Q: The target is a diguanylate cyclase from Gammaproteobacteria, possibly just one domain of it, with this sequence: MVKKAKAAGEPLSVIALDIDHFKAVNDKHGHHVGDSVLVDTAVIFQQYSQDGDLVAQFGGEEFVTLLLCADHAEARSCAERIREGVDAGNGLDVRITVSIGVAEVNTAMESVENAFSRADKALYQAKALGRNHVCCSEAVAGGVSFT

The starting design is a 94-residue minibinder: QELLESEENESEEFIKKIRKKFIFRSLKRFLRKAKESGEPVTVQIWYKSGGKYEIKEVTFKPKKDDDYYSEKALQRLAEFIFEYLFGKSSRRRR

The predicted pose of the binder on its target:
Amino acid sequence: MVKKAKAAGEPLSVIALDIDHFKAVNDKHGHHVGDSVLVDTAVIFQQYSQDGDLVAQFGGEEFVTLLLCADHAEARSCAERIREGVDAGNGLDVRITVSIGVAEVNTAMESVENAFSRADKALYQAKALGRNHVCCSEAVAGGVSFT
Amino acid sequence: QELLESEENESEEFIKKIRKKFIFRSLKRFLRKAKESGEPVTVQIWYKSGGKYEIKEVTFKPKKDDDYYSEKALQRLAEFIFEYLFGKSSRRRR
């Protein structure tokens, strides 16, 4: 079995992101402020996008990203920089945080749909751990950390 | 056995498939949420190339339009979005 360099080309990852407590932003500050938060957050996400990345944004508060040329470690690092940047409040009118799930696509064995599901599962885990958190697919480094 | 000298072509074709599936999966996920909300919702899909963004925006409206919301219709929409975002590089694509 030839190592990854020969068979697959570049590694791929899926990132799923939600803005934490976005309803509360609307409730506290009104929809006009909420809309500004969505726009500013999208700008931040675009700043971390690289050539080849494909982003899908729904309703402004939910993002899914396909990262080209990003293995598990690179995707985790990218997600953590996004989380940190949002948490620091750079370019945002109100303080918000994001929760993020990460999954590396197993290009040899799985469909994109599987990678989406693993990223979604990791996203729910990040929320369950208290939000403002990056979680990676359970079968990867995250699983090792509890032992 | 032929050596896999076409591995670069396979990688390009694989990435093309992955991008199309990503778009389709995202549309399917977002359509479901739009139907649950009962209100129009905007989906933006963007792709960064050469420092520029290619953006395609789609609005889902929760009205009776069976062919527009069928899985086959979503697949065709995903291919249209793919062509819009990546087909503009026809010089590269040829």
């Amino acid at each position: 079995m030839v190592k990854k360099a020969k068979a697959a080309g570049e590694p791929l990852s899926v990132i799923a992101l939600d803005i934490d407590h976005f309803k509360a932003v609307n409730d506290k500050h009104g929809h006009h402020v909420g809309d500004s938060v969505l726009v500013d957050t999208a700008v931040i996400f675009q700043q971390y996008s690289q050539d080849g990345d494909l982003v899908a944004q729904f309703g402004g508060e939910e993002f899914v990203t396909l990262l080209l040329c990003a293995d598990h470690a690179e995707a985790r690092s990218c997600a953590e920089r996004i989380r940190e940047g949002v948490d620091a409040g750079n370019g945002l009118d109100v303080r918000i945080t994001v929760s993020i799930g990460v999954a590396e696509v197993n290009t040899a064995m799985e469909s994109v749909e599987n990678a989406f599901s693993r990223a979604d599962k990791a996203l729910y885990q990040a929320k369950a751990l208290g939000r403002n958190h990056v979680c990676c697919s359970e079968a990867v480094a995250g699983g090792v950390s509890f032992t | 056995q032929e050596l896999l000298e076409s591995e670069e072509n396979e990688s390009e074709e694989f990435i093309k498939k992955i991008r199309k599936k990503f778009i389709f999966r995202s549309l399917k996920r977002f359509l479901r949420k739009a139907k649950e909300s009962g209100e129009p919702v905007t989906v933006q899909i963007w792709y960064k190339s050469g420092g520029k963004y290619e953006i395609k925006e789609v609005t889902f409206k929760p009205k009776k339009d069976d062919d527009y919301y069928s899985e086959k219709a979503l697949q065709r929409l995903a291919e249209f979005i793919f062509e819009y975002l990546f087909g503009k590089s026809s010089r590269r694509r040829r």

How does it sit on the target?

A: Every structure here is computed, and every statement about binding is a prediction drawn from a modelled interface, with nothing measured. The binder's first helix lies across a largely hydrophobic face that includes target L54, A56, F58, L66 and F116, and forms salt bridges with target E62 and D120. Its first strand pairs with the target's sheet through backbone hydrogen bonds to G52, V55, Q57 and G59.

Q: The first trial makes the binder mutations R25H and K48I. What happens?

A: R25, in the first helix, rests against target E113 and F116. K48, in the first strand, lies along target S49, Q50 and D51 and hydrogen bonds to the backbones of S49 and G52. Predicted binding is about the same, so the starting design stays. H25 keeps the same partners, while I48 touches target Q46 and S49 and retains the backbone bond to G52. The lysine's charge appears dispensable in this pairing.

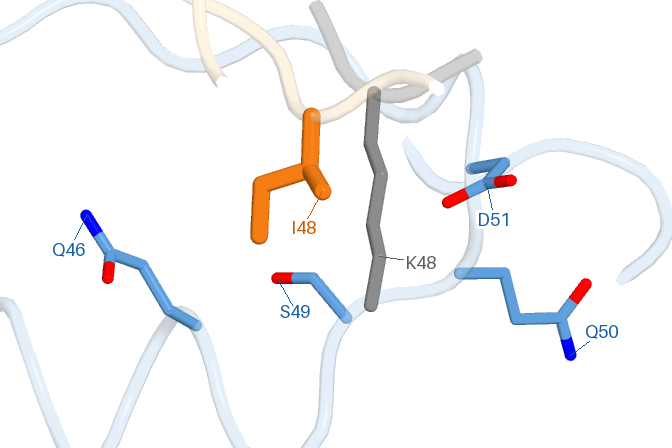
K48I beside target Q46, S49, Q50 and D51, with the old side chain gray, the new one orange and target residues blue. Throughout, dashed lines are the polar contacts of just the one model drawn; only those that persist from model to model count as bonds in the text.

Q: What about K33A with I45P?

A: K33 touches target F58 and forms a salt bridge with E62, while I45 sits against target A56. The variant is predicted to bind much more weakly and is dropped. A33 has no lasting contact, P45 only grazes the target strand, and the binder shifts, pulling I18 off target L12, L66 and V112. Proline suits strands poorly, which may disturb the pairing, though the lost salt bridge could also matter.

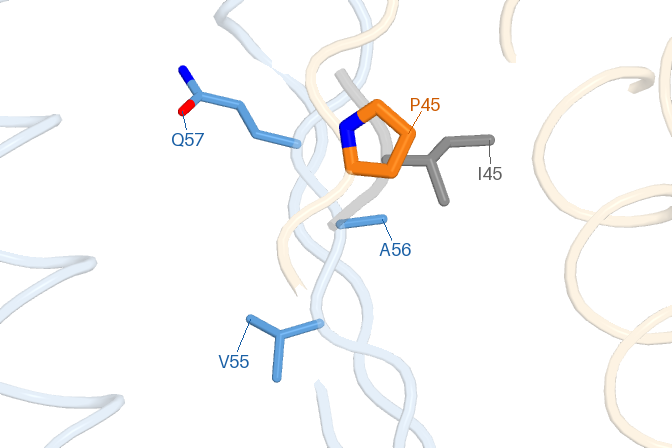
I45P near target V55, A56 and Q57, with the old binder laid onto the new pose.

Q: And K48A with F86L?

A: K48 runs along the target's S49 to D51 loop, and F86, in the second helix, touches target L54. This design is expected to be a far weaker binder and is set aside. It has no reliable placement on the target, so its contacts cannot explain the result. Both side chains shrink, and lost packing at either could be responsible.

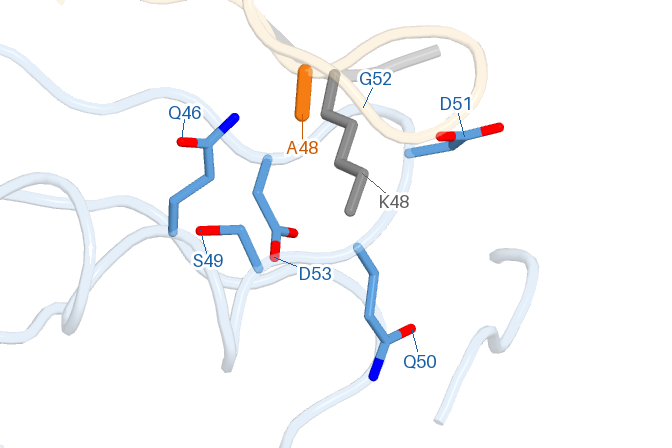
K48A with target Q46 and S49 through D53.

Q: How do F22L and I23L fare together?

A: F22 nestles among target L54, A56, V64, T65, L66 and F116, and I23 touches L54. Binding is predicted to be much weaker, so neither is kept. The model finds no convincing arrangement for the complex. Leucine may be too small to fill the phenylalanine's hydrophobic pocket, but I23L could contribute too.

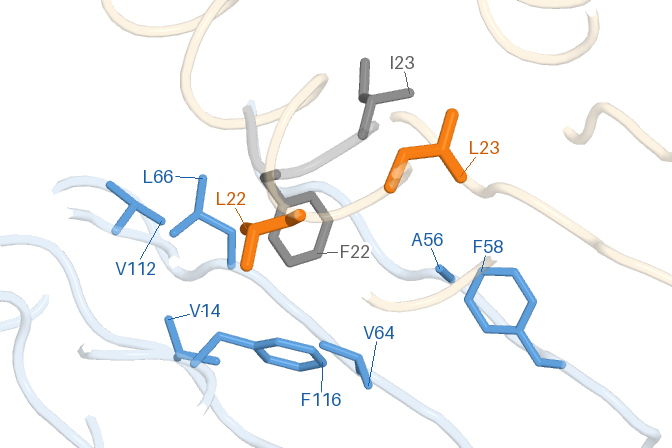
F22L and I23L among target V14, A56, F58, V64, L66, V112 and F116.

Q: What do K21M and T42V do?

A: K21 has no steady contact with the target, and T42 shares a backbone hydrogen bond with target G59. The result is expected to be a stronger binder and becomes the best design so far, carrying both mutations forward. M21 brushes target V112 and E113, and V42 keeps the backbone bond. Methionine may extend the helix's hydrophobic face and valine may steady the strand, but such small contact changes do not settle the cause.

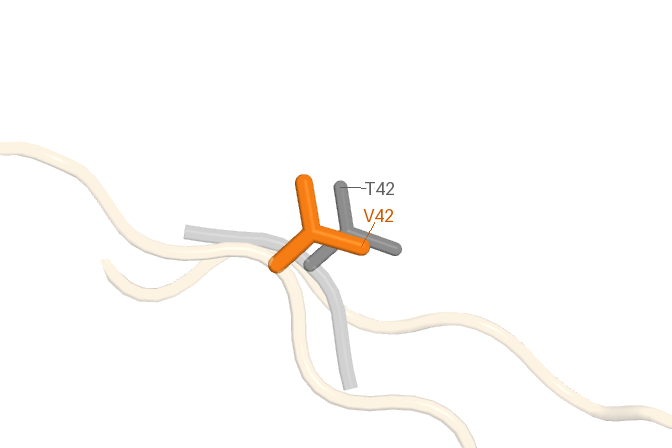
T42V, with no target residue close enough to be drawn.

Q: On that design, what about K28R and W46Q?

A: K28 makes no regular contact. Binder W46 lies against target Q46, V55 and F63 and pairs with the V55 backbone. This combination is predicted to bind far more weakly and is discarded. Its position on the target is too uncertain to show new contacts, so neither mutation can be singled out.

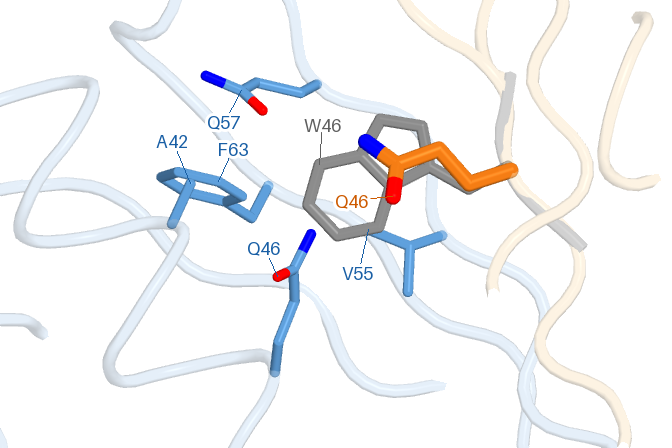
W46Q near target A42, Q46, V55, Q57 and F63.

Q: What comes of I45F with G50A?

A: I45 touches target A56, and the backbone of G50, in a binder loop, hydrogen bonds to target D51. Predicted binding hardly moves, and the best design so far stands. The new residues keep those contacts, while R25 gains a salt bridge to target D120 and R29 leaves target F116. Position 45 seems to have room for a larger hydrophobic group, without evident benefit.

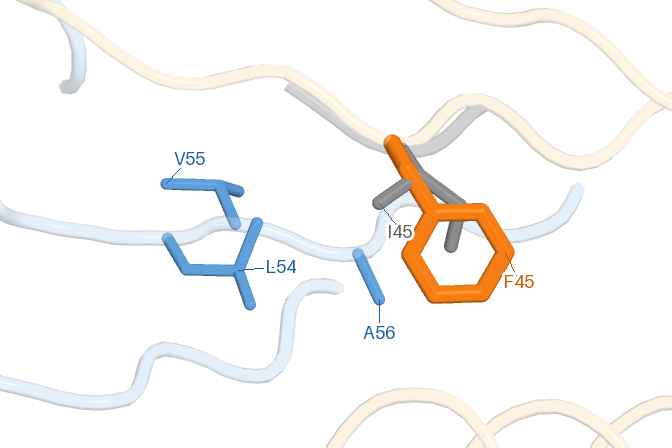
I45F beside target L54, V55 and A56.

Q: And E10D with R29F?

A: E10 has no stable partner on the target, whereas R29 forms salt bridges with target E62 and D120 and leans on F116. A much weaker binder is expected, and the pair is dropped. D10 just grazes target K6. F29 touches target F116 and D120 but cannot pair with their acidic surroundings, so the lost salt bridges are the likelier explanation.

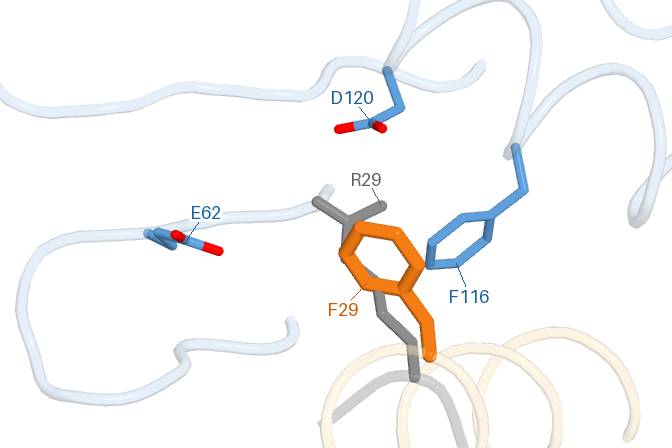
R29F near target E62, F116 and D120.

Q: How about R25L and F30A?

A: R25 touches target F116 and forms a salt bridge with E113, while F30 covers target A56, Q57 and F58. The variant is predicted to bind more tightly, making it the best design so far, with both mutations kept. L25 lies against target V112, E113 and F116. A30 retains only F58, which now also meets binder S26 and R29 but loses V41, and binder K28 takes up a salt bridge with target E113. Leucine plausibly suits the hydrophobic patch, and alanine may let the helix settle around F58, though their effects are not separated.

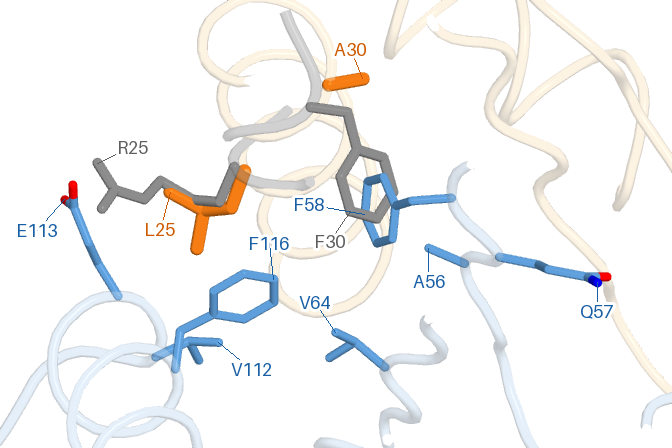
R25L and F30A with target A56, Q57, F58, V64, V112, E113 and F116.

Q: What happens with F22V, I23M and K48R?

A: F22 fills its hydrophobic pocket, I23 touches target L54, and K48 follows the target loop around D51. The design is expected to be a much weaker binder and goes no further. V22 merely brushes target V112. M23 still reaches L54, and R48 gains a salt bridge with D51 while losing some other loop contacts. The emptied pocket is the likeliest cause, consistent with the trial containing F22L.

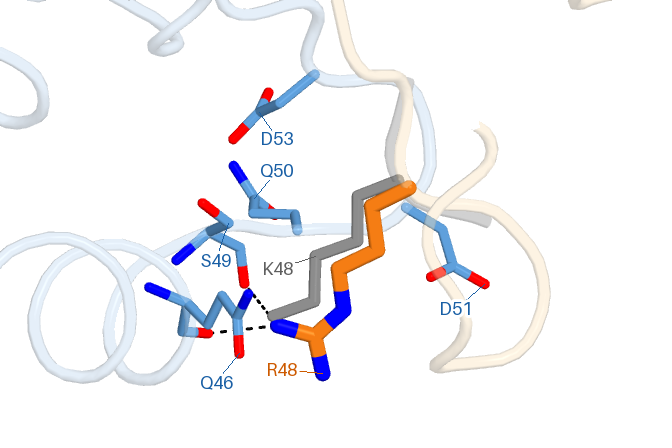
K48R beside target Q46, S49, Q50, D51 and D53.

Q: What about S26A with Q44E?

A: S26 touches target F58, and Q44 pairs with the backbone of target Q57. The predicted strength is essentially unchanged, so neither is adopted. Both contacts persist, although binder I45 slips off target A56. A backbone hydrogen bond needs no particular side chain, which probably explains why glutamate is tolerated.

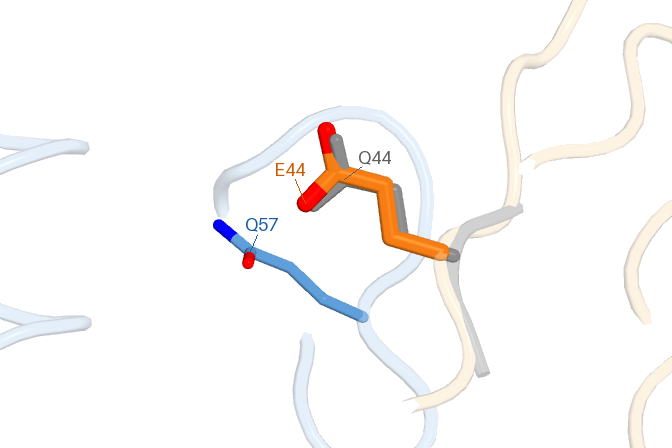
Q44E beside target Q57.

Q: How do S6R, I18A and W46Q fare?

A: S6 has no steady contact, I18 sits against target L12, L66 and V112, and W46 touches target A42, Q46, V55, Q57 and F63. This variant is expected to be a stronger binder, so it becomes the best design so far with all three mutations. R6 stays unengaged and A18 only skims its old partners. Binder Q46 keeps the pairing with target V55 and adds a hydrogen bond to Q57. Binder F14 gains target L12, while K28 loses its salt bridge. The new hydrogen bond may help, but W46Q also appeared in a variant predicted to be far weaker, so its effect seems to depend on the accompanying residues.

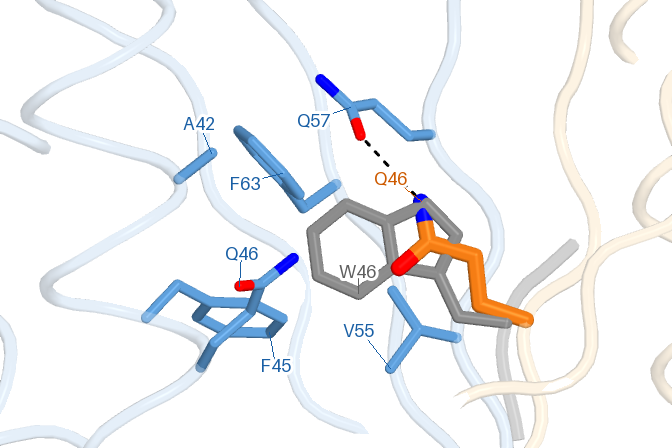
W46Q among target A42, F45, Q46, V55, Q57 and F63.

Q: And M21V, L25P and R29A?

A: M21 touches target V112, L25 covers target V112, E113 and F116, and R29 lies on target F58 and F116 with a salt bridge to D120. Much weaker binding is predicted, and the mutations are rejected. No dependable structure of the complex emerges. Proline probably disrupts the helix and alanine cannot form the salt bridge, but the blame cannot be divided.

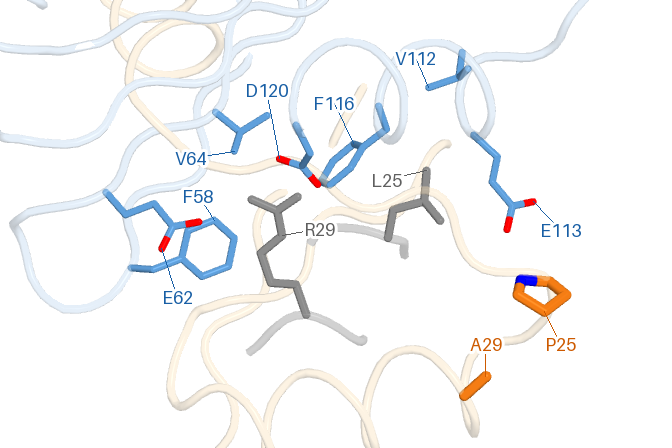
R29A and L25P, laid onto the earlier design's pose, near target F58, E62, V64, V112, E113, F116 and D120.

Q: What do S26A, G50A and K72R do?

A: S26 meets target F58, G50 bonds through its backbone to target D51, and K72, in the second helix, has no lasting contact. The variant is predicted to bind about as tightly and is not kept. The contacts stay the same, suggesting that these conservative swaps leave the fit undisturbed.

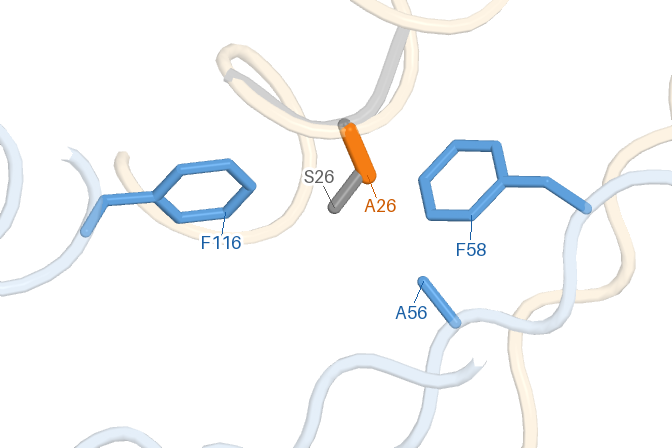
S26A near target A56, F58 and F116.

Q: What about V41L with S49A?

A: V41 now lacks a steady contact, and binder S49 only brushes target D51. Expected binding stays level, leaving the best design so far in place. L41 reaches target F58, and A49 still grazes D51. Extra packing on F58 apparently adds little, perhaps because the helix already covers it.

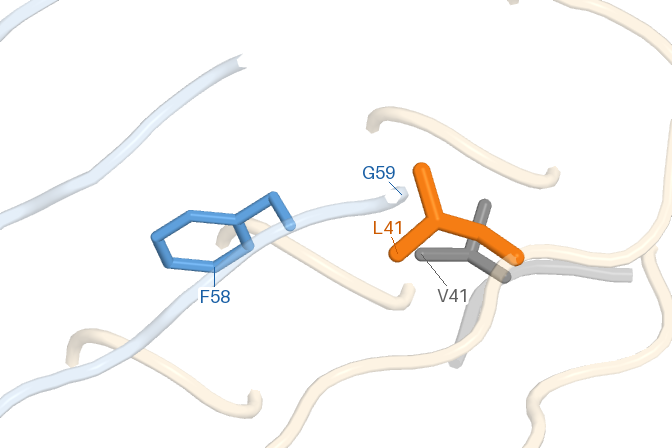
V41L beside target F58 and G59.

Q: And F14E with S26A?

A: F14 rests on target L12, and S26 on target F58. Little change in binding is predicted, so neither is carried forward. A26 keeps its contact and E14 loses its own, while binder K48 leaves target Q50 and Y53 loses a hydrogen bond to target S49. These contacts seem peripheral.

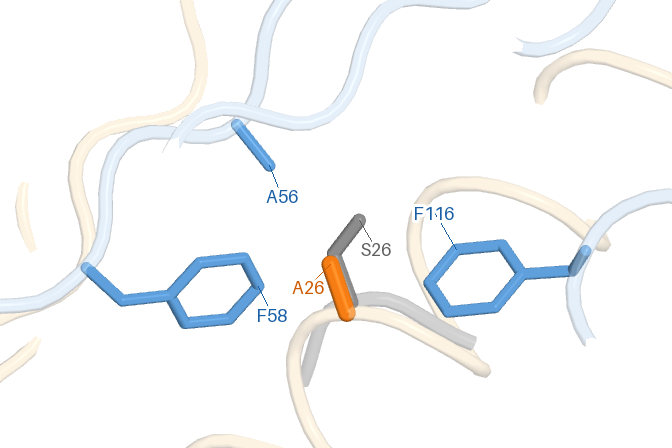
S26A with target A56, F58 and F116.

Q: Which design is best overall?

A: The one carrying S6R, I18A, K21M, R25L, F30A, T42V and W46Q. It is predicted to bind far more tightly than the starting design, with a confidently modelled interface. Its sequence is: QELLEREENESEEFIKKARKMFIFLSLKRALRKAKESGEPVVVQIQYKSGGKYEIKEVTFKPKKDDDYYSEKALQRLAEFIFEYLFGKSSRRRR

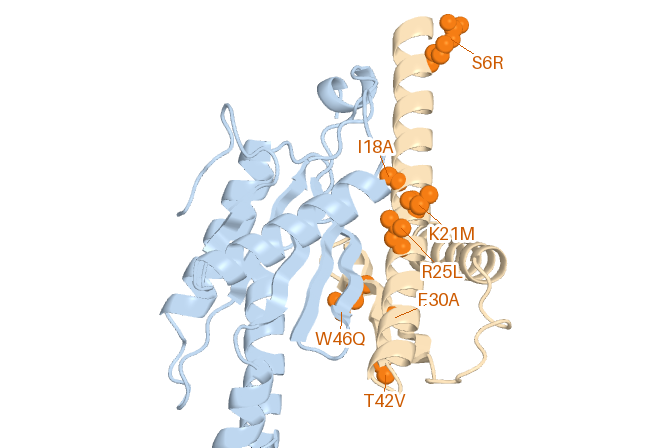
The whole final complex, with the target pale blue, the binder pale orange and side chains that differ from the start as orange spheres.

Q: What does this target want from a binder?

A: The predictions favor a helix over the hydrophobic face and a strand paired with the target's sheet. On the helix, they favor a large aromatic at binder position 22 for the pocket around target L54, V64, L66 and F116, and arginine at 29 to meet target D120. Hydrophobic residues at 21 and 25 suit target V112 and its surroundings, and small ones at 26 and 30 fit beside target F58. Lysine at 33 keeps a salt bridge with target E62.

Along the strand, binder positions 42, 44, 46 and 48 supply backbone hydrogen bonds and allow some variety of side chain, with glutamine at 46 able to reach target Q57. The predictions argue against shrinking F22, removing the charge at 29, or placing proline in the helix or strand, though each warning rests on mutations tested in combination.